# Side Chains at Work: A Nanobody on a DUF503 Domain Protein

The target is a DUF503 domain-containing protein from Bacillota, and the binder is a nanobody; each chain is numbered sequentially from its first residue.

Target sequence: MFAGICRLGLILPEGNSLKEKRNIVKSIIERLRHRFNISIAEVERHDALRRAGIGFAVVSNEKSHLEKLIHSVVNHIELDGRVEIEFIEQEIL

Starting nanobody sequence: QVQLVESGGGLVQAGDSLRLSCAASGRTSILKIMAWFRQAPGKEREFVAAIGLSNGKTYYADSVRGRFTISKDNAKNTVNLRMNSLKSEDTAIYYCAAMLVATDTDYDDEELYTYWGQGTQVTVSS

Predicted complex (target, then binder):
């Protein structure tokens, strides 16, 4: 059994209110939750209007499947266009 | 958010050497692996070589092992492919690609590469 944990730091566009930031992050999380079989949440709340954190976890019996799933989630966030990824931290257990 | 630009392609004779470069710009700090793929006319795109950007570990397709060398230049955010002993079957469009997720096993899976360059033509005549 393999487990993957991934944490992403996100940068949001200028001019968003805190409410708009939360709506963008919530939308990203809900879209990912509907598309992928993952446990996902906002994991580091910043009072700064430009920063948010997302964490997700996945399990699989196959490391390659796990890596492809992590890639697909990260790629979906990167290509969303509403946020920029500041960093990606991953760990496979 | 990341742009990849290849350079160094051209027309060469069989047995010659050629050096390709891939310059990365933008938010390059999120990149984990950079690679070269190639596509010959009428064929599927195939893996050539990859390099891990943090650990420097290199990977090669069997068809190029011993002839091609991939390297990175951290100061210029570039990855280079030195191609020695070129053959006519090396004729292809060469693409630079970048992956956001580290792997030791799936470096040759083009589906895992998020960013792609426009390609540079390499033509090897006899």
């Amino acid at each position: 059994m393999f487990a993957g944990i991934c944490r992403l730091g996100l940068i949001l566009p200028e001019g968003n209110s805190l409410k708009e930031k939360r709506n963008i992050v919530k939308s990203i999380i809900e879209r990912l939750r509907h598309r992928f079989n993952i446990s996902i949440a906002e994991v580091e709340r910043h009072d700064a209007l430009r920063r948010a954190g997302i964490g997700f976890a996945v399990v699989s019996n196959e490391k390659s499947h796990l890596e492809k799933l992590i890639h697909s989630v990260v790629n979906h966030i990167e290509l969303d266009g509403r946020v920029e990824i500041e960093f990606i931290e991953q760990e496979i257990l | 958010q990341v742009q990849l630009v290849e350079s160094g392609g051209g027309l060469v004779q069989a047995g010659d050497s050629l050096r390709l470069s891939c310059a990365a710009s933008g938010r390059t700090s999120i990149l984990k692996i950079m690679a070269w793929f190639r596509q010959a006319p009428g064929k599927e795109r195939e893996f050539v070589a990859a390099i891990g950007l943090s650990n420097g570990k290199t990977y090669y397709a069997d068809s190029v092992r011993g002839r091609f060398t991939i390297s990175k230049d951290n100061a210029k955010n570039t990855v280079n492919l030195r191609m020695n002993s070129l053959k006519s079957e090396d004729t292809a469009i060469y693409y630079c690609a970048a992956m956001l997720v580290a792997t030791d096993t799936d470096y040759d899976d083009e589906e895992l590469y998020t960013y792609w360059g426009q390609g540079t033509q390499v033509t090897v005549s006899s």

Every structure and every binding effect described here is computed by a model, not measured in a laboratory.

## The CDR3 loop along the target's helix

The first step makes two mutations in CDR3, D106T and L112T. The double variant's affinity probably rises far above that of the parent sequence, so both mutations are carried forward. In the parent, D106 hydrogen-bonds to the target's S64 but also holds its negative charge close to another acid, the target's E67. T106 keeps the contact with S64, adds one with K68, and carries no charge. L112 lies against K68 and H71, while its backbone hydrogen-bonds to H71; T112 keeps that backbone bond and the H71 contact but gives up K68. Elsewhere, the binder's R27 gains a salt bridge with E78, and T105 now touches K63 and S64. Relief of the repulsion between D106 and E67 is a likely contributor, though the two mutations are not separated here.

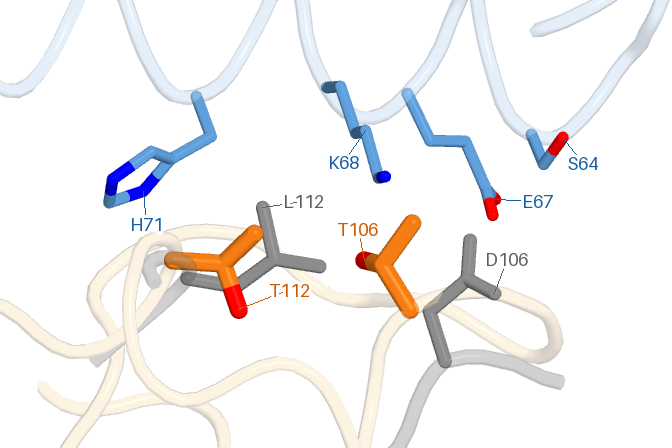
D106T and L112T beside target residues S64, E67, K68 and H71, with the old side chains gray, the new ones orange and the target's residues blue. Dashes in these pictures mark polar contacts in a single prediction; some don't hold up in repeat predictions, and the text doesn't count them.

The second step stays in CDR3 with T103L and Y113S. Together they are expected to weaken binding severely, and the parent sequence stands. In the parent, T103 hydrogen-bonds to the target's E67, whereas Y113 has only a slight contact with H71. For the variant, the model does not settle on a reliable placement against the target, so there are no new contacts to interpret. The contacts therefore cannot say which mutation does the damage, or how.

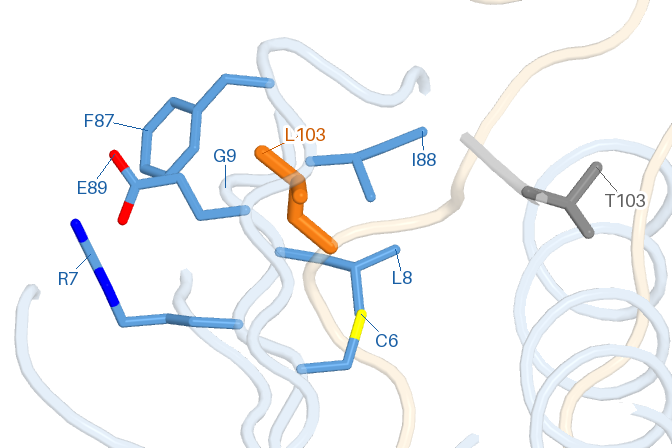
T103L, with the variant laid onto the earlier design's pose, shown with target residues C6, R7, L8, G9, F87, I88 and E89.

The third step pairs D104H with Y115R, one near the start of the loop's helix-facing stretch and one near its end. In this binder, the pair is predicted to reduce binding drastically, and neither mutation is kept. D104 sits near the target's K63 and E67 with only light contact, and H104 retains just a light touch on E67. Y115 both hydrogen-bonds to E78 and rests against it; R115 replaces this with a salt bridge to the same residue. That sounds like a fair trade, but R27 loses its own salt bridge with E78 and its hydrogen bond to the backbone of I85, and E111 loses its backbone hydrogen bond to H71. New contacts from M99 to H71 and from V101 to Q90 do not appear to compensate. One plausible reading is that two arginines compete for a single glutamate.

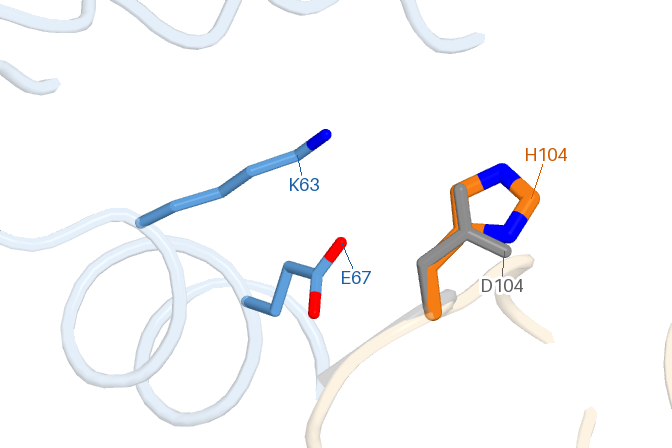
D104H beside target residues K63 and E67.

The fourth step changes two neighbors at the end of CDR3, T114Y and Y115D. The variant's affinity probably sinks far below that of the parent sequence, which remains in place. T114 hydrogen-bonds to the target's N75; Y114 exchanges that bond for contacts with E78 and L79. D115 has no steady contact with the target at all, so both the hydrogen bond and the ring of Y115 are lost from E78. D104 gains a backbone hydrogen bond to E67, evidently too little to offset the rest. An aspartate is also likely to be unwelcome near E78, since both are negatively charged.

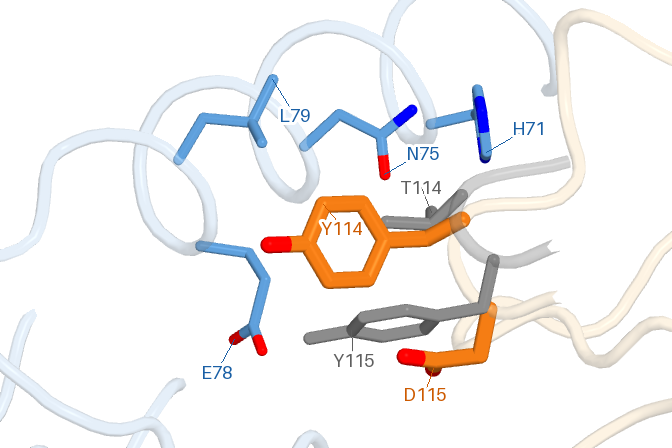
T114Y and Y115D beside target residues H71, N75, E78 and L79.

## CDR1 and the acidic strand edge

The fifth step is a single mutation in CDR1, R27Y. It is expected to weaken binding, by a plain margin rather than a drastic one, and R27 stays. In the parent, R27 forms salt bridges with the target's E78 and E84, rests against E84, and hydrogen-bonds to the backbone of I85. Y27 instead hydrogen-bonds to the backbone of E86 and lies against that residue. The tyrosine is not idle, then, but it works at a different spot. Its bulky ring may simply suit this position less well than the arginine, although the contacts alone do not prove it.

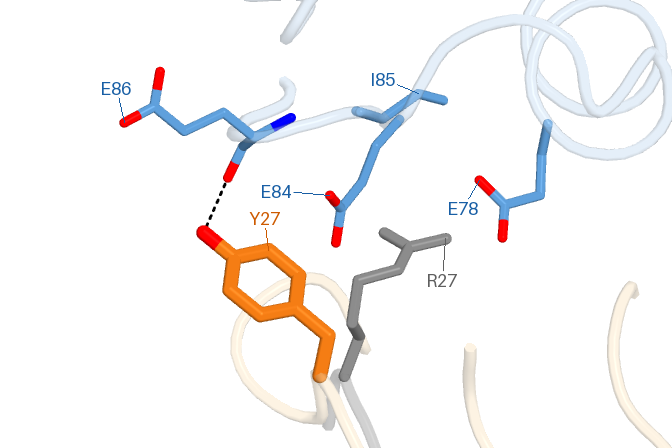
R27Y beside target residues E78, E84, I85 and E86.

The sixth step returns to the same position with R27V and adds D109Q in CDR3. In this binder, the pair is predicted to leave binding about level, so the parent sequence is unchanged. V27 keeps contact with E84 but loses both salt bridges and the bond to the backbone of I85. D109 forms a salt bridge with the target's K68, and Q109 replaces it with a hydrogen bond to the same lysine. The result is a useful caution: several charged contacts disappear, yet the prediction hardly moves. Either both changes are tolerated or one offsets the other, and the contacts do not tell us which.

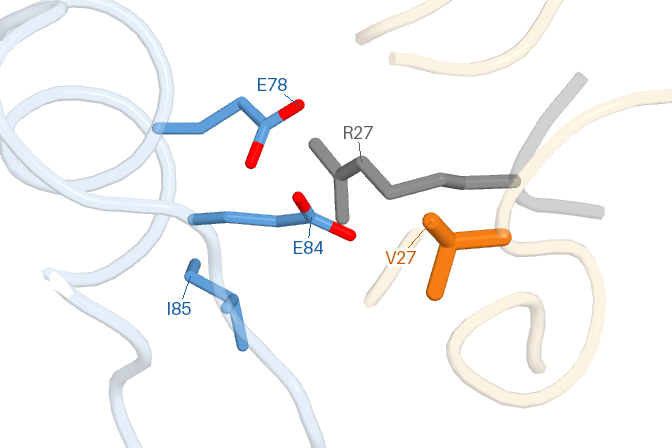
R27V beside target residues E78, E84 and I85.

## The CDR3 loop between Q90 and H71

The seventh step makes A102F and T112I. The variant's affinity probably stays level with that of the parent sequence, and neither mutation is carried forward. A102 reaches the target only through a backbone hydrogen bond to Q90, and F102 does exactly the same, its large ring adding no listed contact. I112 keeps the backbone bond to H71 and adds contact with K68. Around them, T103 comes to rest against E67 and T106 hydrogen-bonds to it, while T105 loses its contact with S64 and its backbone bond to E67, and T106 lets go of K68. Gains and losses seem roughly to cancel.

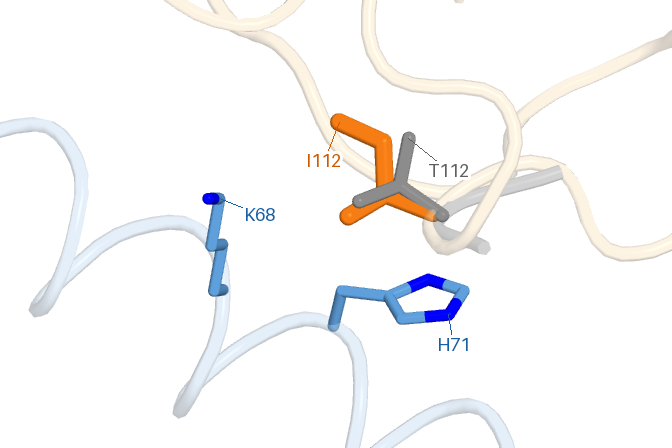
T112I beside target residues K68 and H71.

The eighth step combines T112L, which restores the starting leucine, with T114H. The pair is expected to weaken binding plainly, and the parent sequence stands. L112 recovers its contact with K68 and keeps everything T112 has at H71. H114 keeps the hydrogen bond to N75 and also lies against N75 and E78. Both positions look busier, but the surroundings suffer: R27 loses its salt bridge with E78, L100 its contact with E78, and V101 its contact with V74. The larger histidine may crowd the area around E78, though the pairing leaves this unproven.

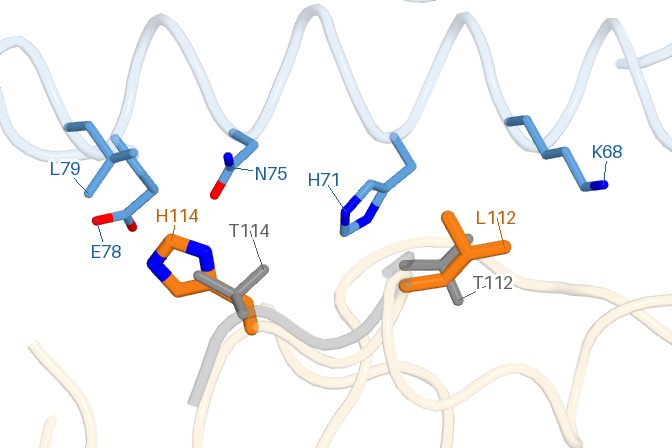
T114H and T112L beside target residues K68, H71, N75, E78 and L79.

The ninth step is a single mutation, A102T. In this binder, it is predicted to boost binding plainly, and T102 joins the parent sequence. The backbone hydrogen bond to the target's Q90 remains, and T102 adds a second hydrogen bond to the same residue. D104 also gains a backbone hydrogen bond to E67. Threonine's small polar side chain probably suits the polar glutamine, which alanine has no means of bonding.

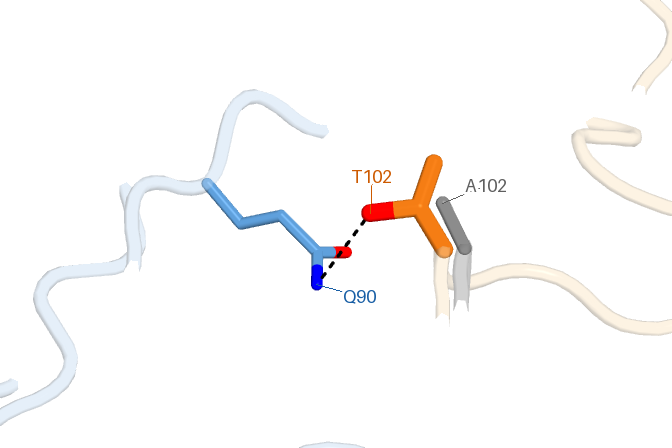
A102T beside target residue Q90.

The tenth step makes T105N and E111I. The variant's affinity probably sinks below that of the parent sequence, by a plain margin, and both mutations are dropped. T105 touches the target's K63, S64 and E67 and hydrogen-bonds to E67 through both side chain and backbone. N105 keeps all of this except the contact with K63. E111 contributes a backbone hydrogen bond to H71, which I111 preserves. D104, however, loses its salt bridge with K63. A looser hold on K63 is the likeliest visible cause, but the contacts do not assign it to either mutation.

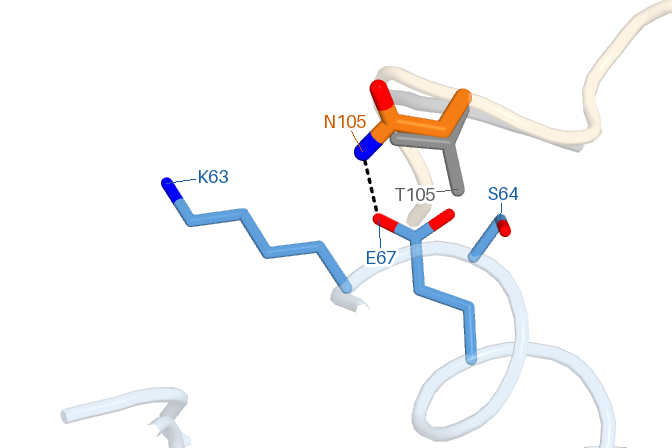
T105N beside target residues K63, S64 and E67.

## The nonpolar patch and its E78 border

The eleventh step changes both sides of E78, with L100Y and Y115N. The pair is expected to weaken binding severely, so the parent sequence stays. L100 lies against the target's V74 and E78; Y100 keeps both contacts, reaches I88, and hydrogen-bonds to E78. N115, by contrast, has no steady contact with the target. R27 also loses its contact with E84 and its bond to the backbone of I85, and T114 loses its hydrogen bond to N75. The loss of Y115's aromatic ring probably outweighs what Y100 gains.

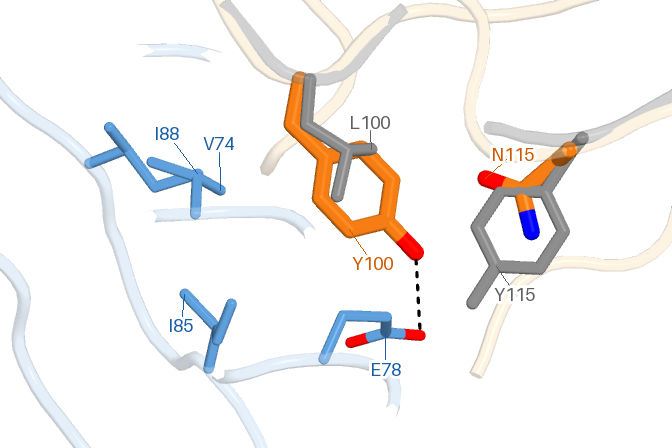
L100Y and Y115N beside target residues V74, E78, I85 and I88.

The twelfth step makes V101L and Y115V. In this binder, the pair is predicted to reduce binding drastically, and neither is retained. V101 sits against the target's I70, H71 and V74; L101 keeps all three and adds Q90. V115 makes no steady contact, leaving E78 without its hydrogen bond from this position. R27 again loses its holds on E84 and the backbone of I85, and L100 moves from E78 to I88. D104 now sits uncomfortably close to the like-charged E67. Valine has no polar group to offer E78, which probably contributes.

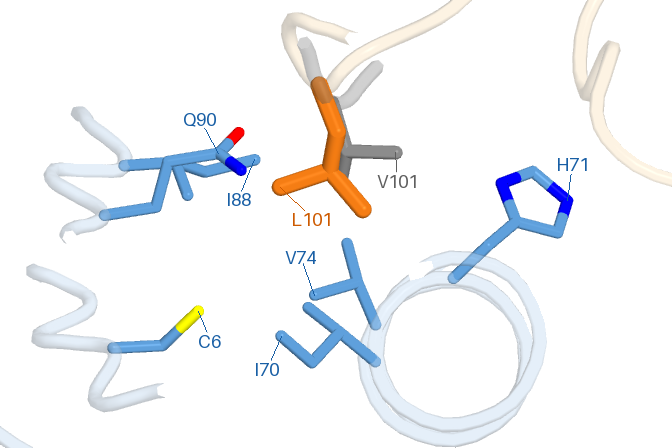
V101L beside target residues C6, I70, H71, V74, I88 and Q90.

## Around E67 and K68

The thirteenth step makes T103L and T112M. The variant's affinity probably rises plainly above that of the parent sequence, and both mutations are carried forward. T103's hydrogen bond to the target's E67 gives way to contact between L103 and the same residue. M112 keeps the backbone bond to H71 and touches E67, K68 and H71, where T112 touches only H71. T102 now rests against Q90, and T106 adds a backbone hydrogen bond to E67. There are costs: T105 leaves K63, and D104's charge lies close to E67. Methionine's longer side chain probably helps it cover more of the helix. T103L also appeared in the second step, beside Y113S, with a very different result; this casts suspicion on Y113S, though the rest of the sequence has changed since.

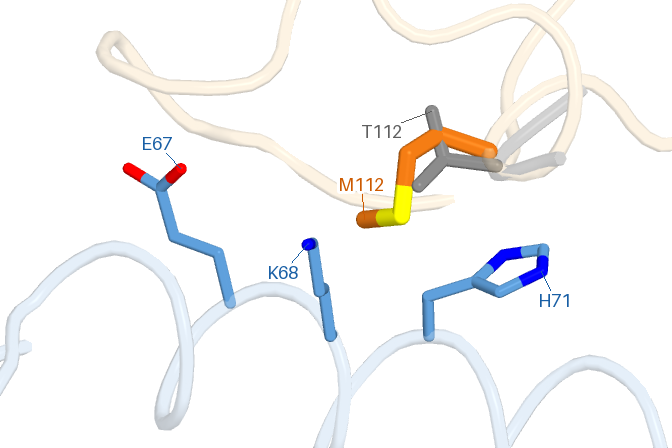
T112M beside target residues E67, K68 and H71.

The fourteenth step makes R27M in CDR1 and T106E in CDR3. The pair is expected to weaken binding severely, and the parent sequence stands. M27 keeps contact with E84 but loses both salt bridges and the bond to the backbone of I85. E106 gains a salt bridge with K68 and keeps its contacts with S64 and K68, but it loses T106's two hydrogen bonds to E67. M112 also loses its contact with E67, and T105 its contact with S64, while D104 gains one with K63. A negative charge at 106 probably sits badly near E67, as the original aspartate may have done.

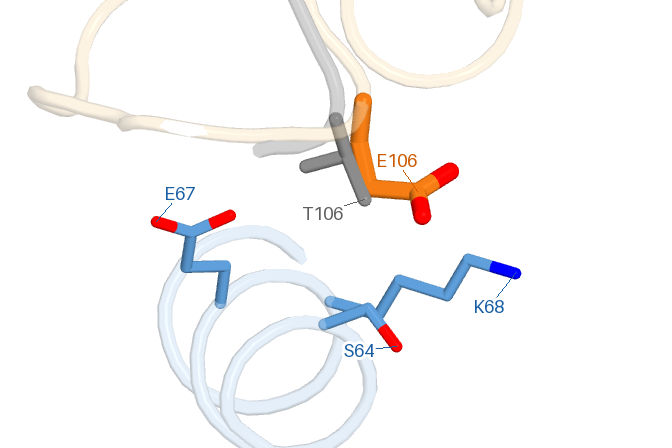
T106E beside target residues S64, E67 and K68.

## The nonpolar patch, from CDR1 to CDR3

The fifteenth step pairs I30F in CDR1 with V101A in CDR3. In this binder, the two are predicted to reduce binding drastically, and both are dropped. I30 rests against the target's I85; F30 reaches E78, I85 and I88. A101 keeps only faint contact with I70 and Q90, where V101 sits firmly against I70, H71 and V74. R27 loses its salt bridge with E78, T102 its contact with Q90, and T105 its contact with S64. Alanine is probably too small to fill the space valine occupies.

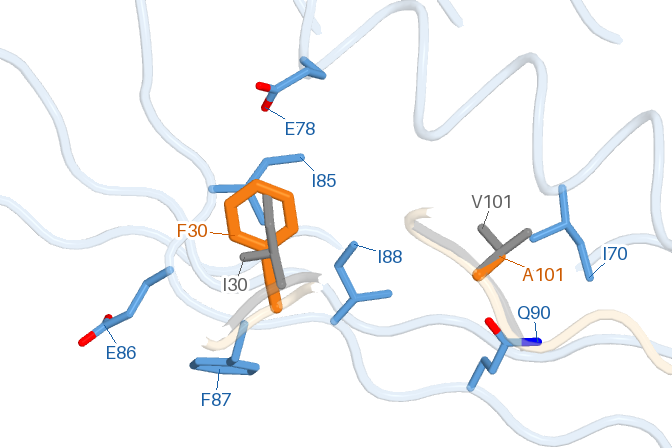
I30F and V101A beside target residues I70, E78, I85, E86, F87, I88 and Q90.

The sixteenth step makes L100F and Y115R. The variant's affinity probably sinks far below that of the parent sequence, which is kept. F100 holds L100's contacts with V74 and E78 and adds I88. R115 forms a salt bridge with E78, as it does in the third step, and once more R27 loses its own. T105 exchanges S64 for K63 and E67, and M112 loses its backbone hydrogen bond to H71. Competition between the two arginines for E78 again fits the contacts.

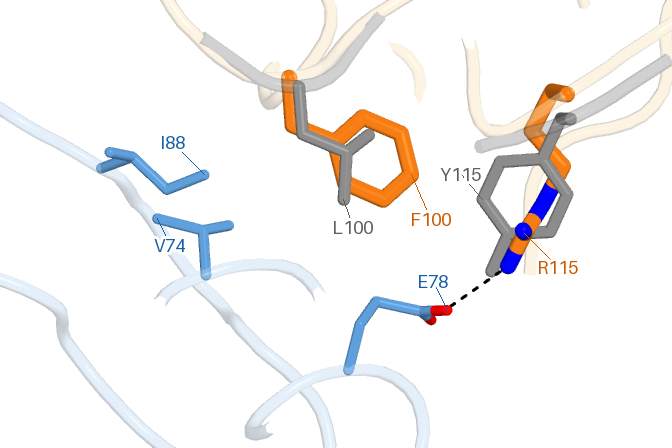
L100F and Y115R beside target residues V74, E78 and I88.

## What this target wants from a binder

The best design overall is the parent sequence left by the thirteenth step. It carries A102T, T103L, D106T and L112M, and its predicted affinity is far above that of the starting nanobody.

Final nanobody sequence: QVQLVESGGGLVQAGDSLRLSCAASGRTSILKIMAWFRQAPGKEREFVAAIGLSNGKTYYADSVRGRFTISKDNAKNTVNLRMNSLKSEDTAIYYCAAMLVTLDTTYDDEEMYTYWGQGTQVTVSS

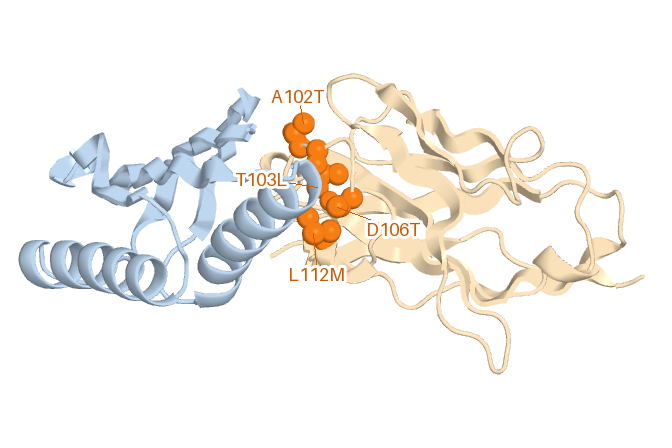
The whole final complex, with the target pale blue, the binder pale orange and the side chains that differ from the start shown as orange spheres.

The predictions favor a CDR3 that meets each part of the target's helix on its own terms. Near E67, they favor uncharged side chains: threonine at 106 fares better than either acid, though always in company with another mutation. Leucine at 103 is acceptable in the best design. At 112, a long, flexible methionine covers E67, K68 and H71, but more contact is not a guarantee, since leucine and isoleucine also reach K68 without a predicted gain.

At Q90, a small polar residue at 102 is the clearest lesson, because A102T was tried alone. At E78, the predictions favor keeping Y115, which offers both a ring and a hydrogen bond. Arginine, aspartate, asparagine and valine there all belong to severely weakened variants, although none was tested by itself.

L100 and V101 cover the nonpolar patch around I70 and V74. Replacing either has not helped, even when the new side chain makes more contacts, but every such test included a second mutation. In CDR1, R27 suits the acidic edge formed by E78 and E84. Tyrosine alone is predicted to be worse there, while valine beside D109Q holds level, so arginine looks favorable rather than essential.

What to avoid, then, is added negative charge near E67 or E78, a second arginine competing for E78, and any swap judged only by the contacts it gains, without counting those its neighbors lose.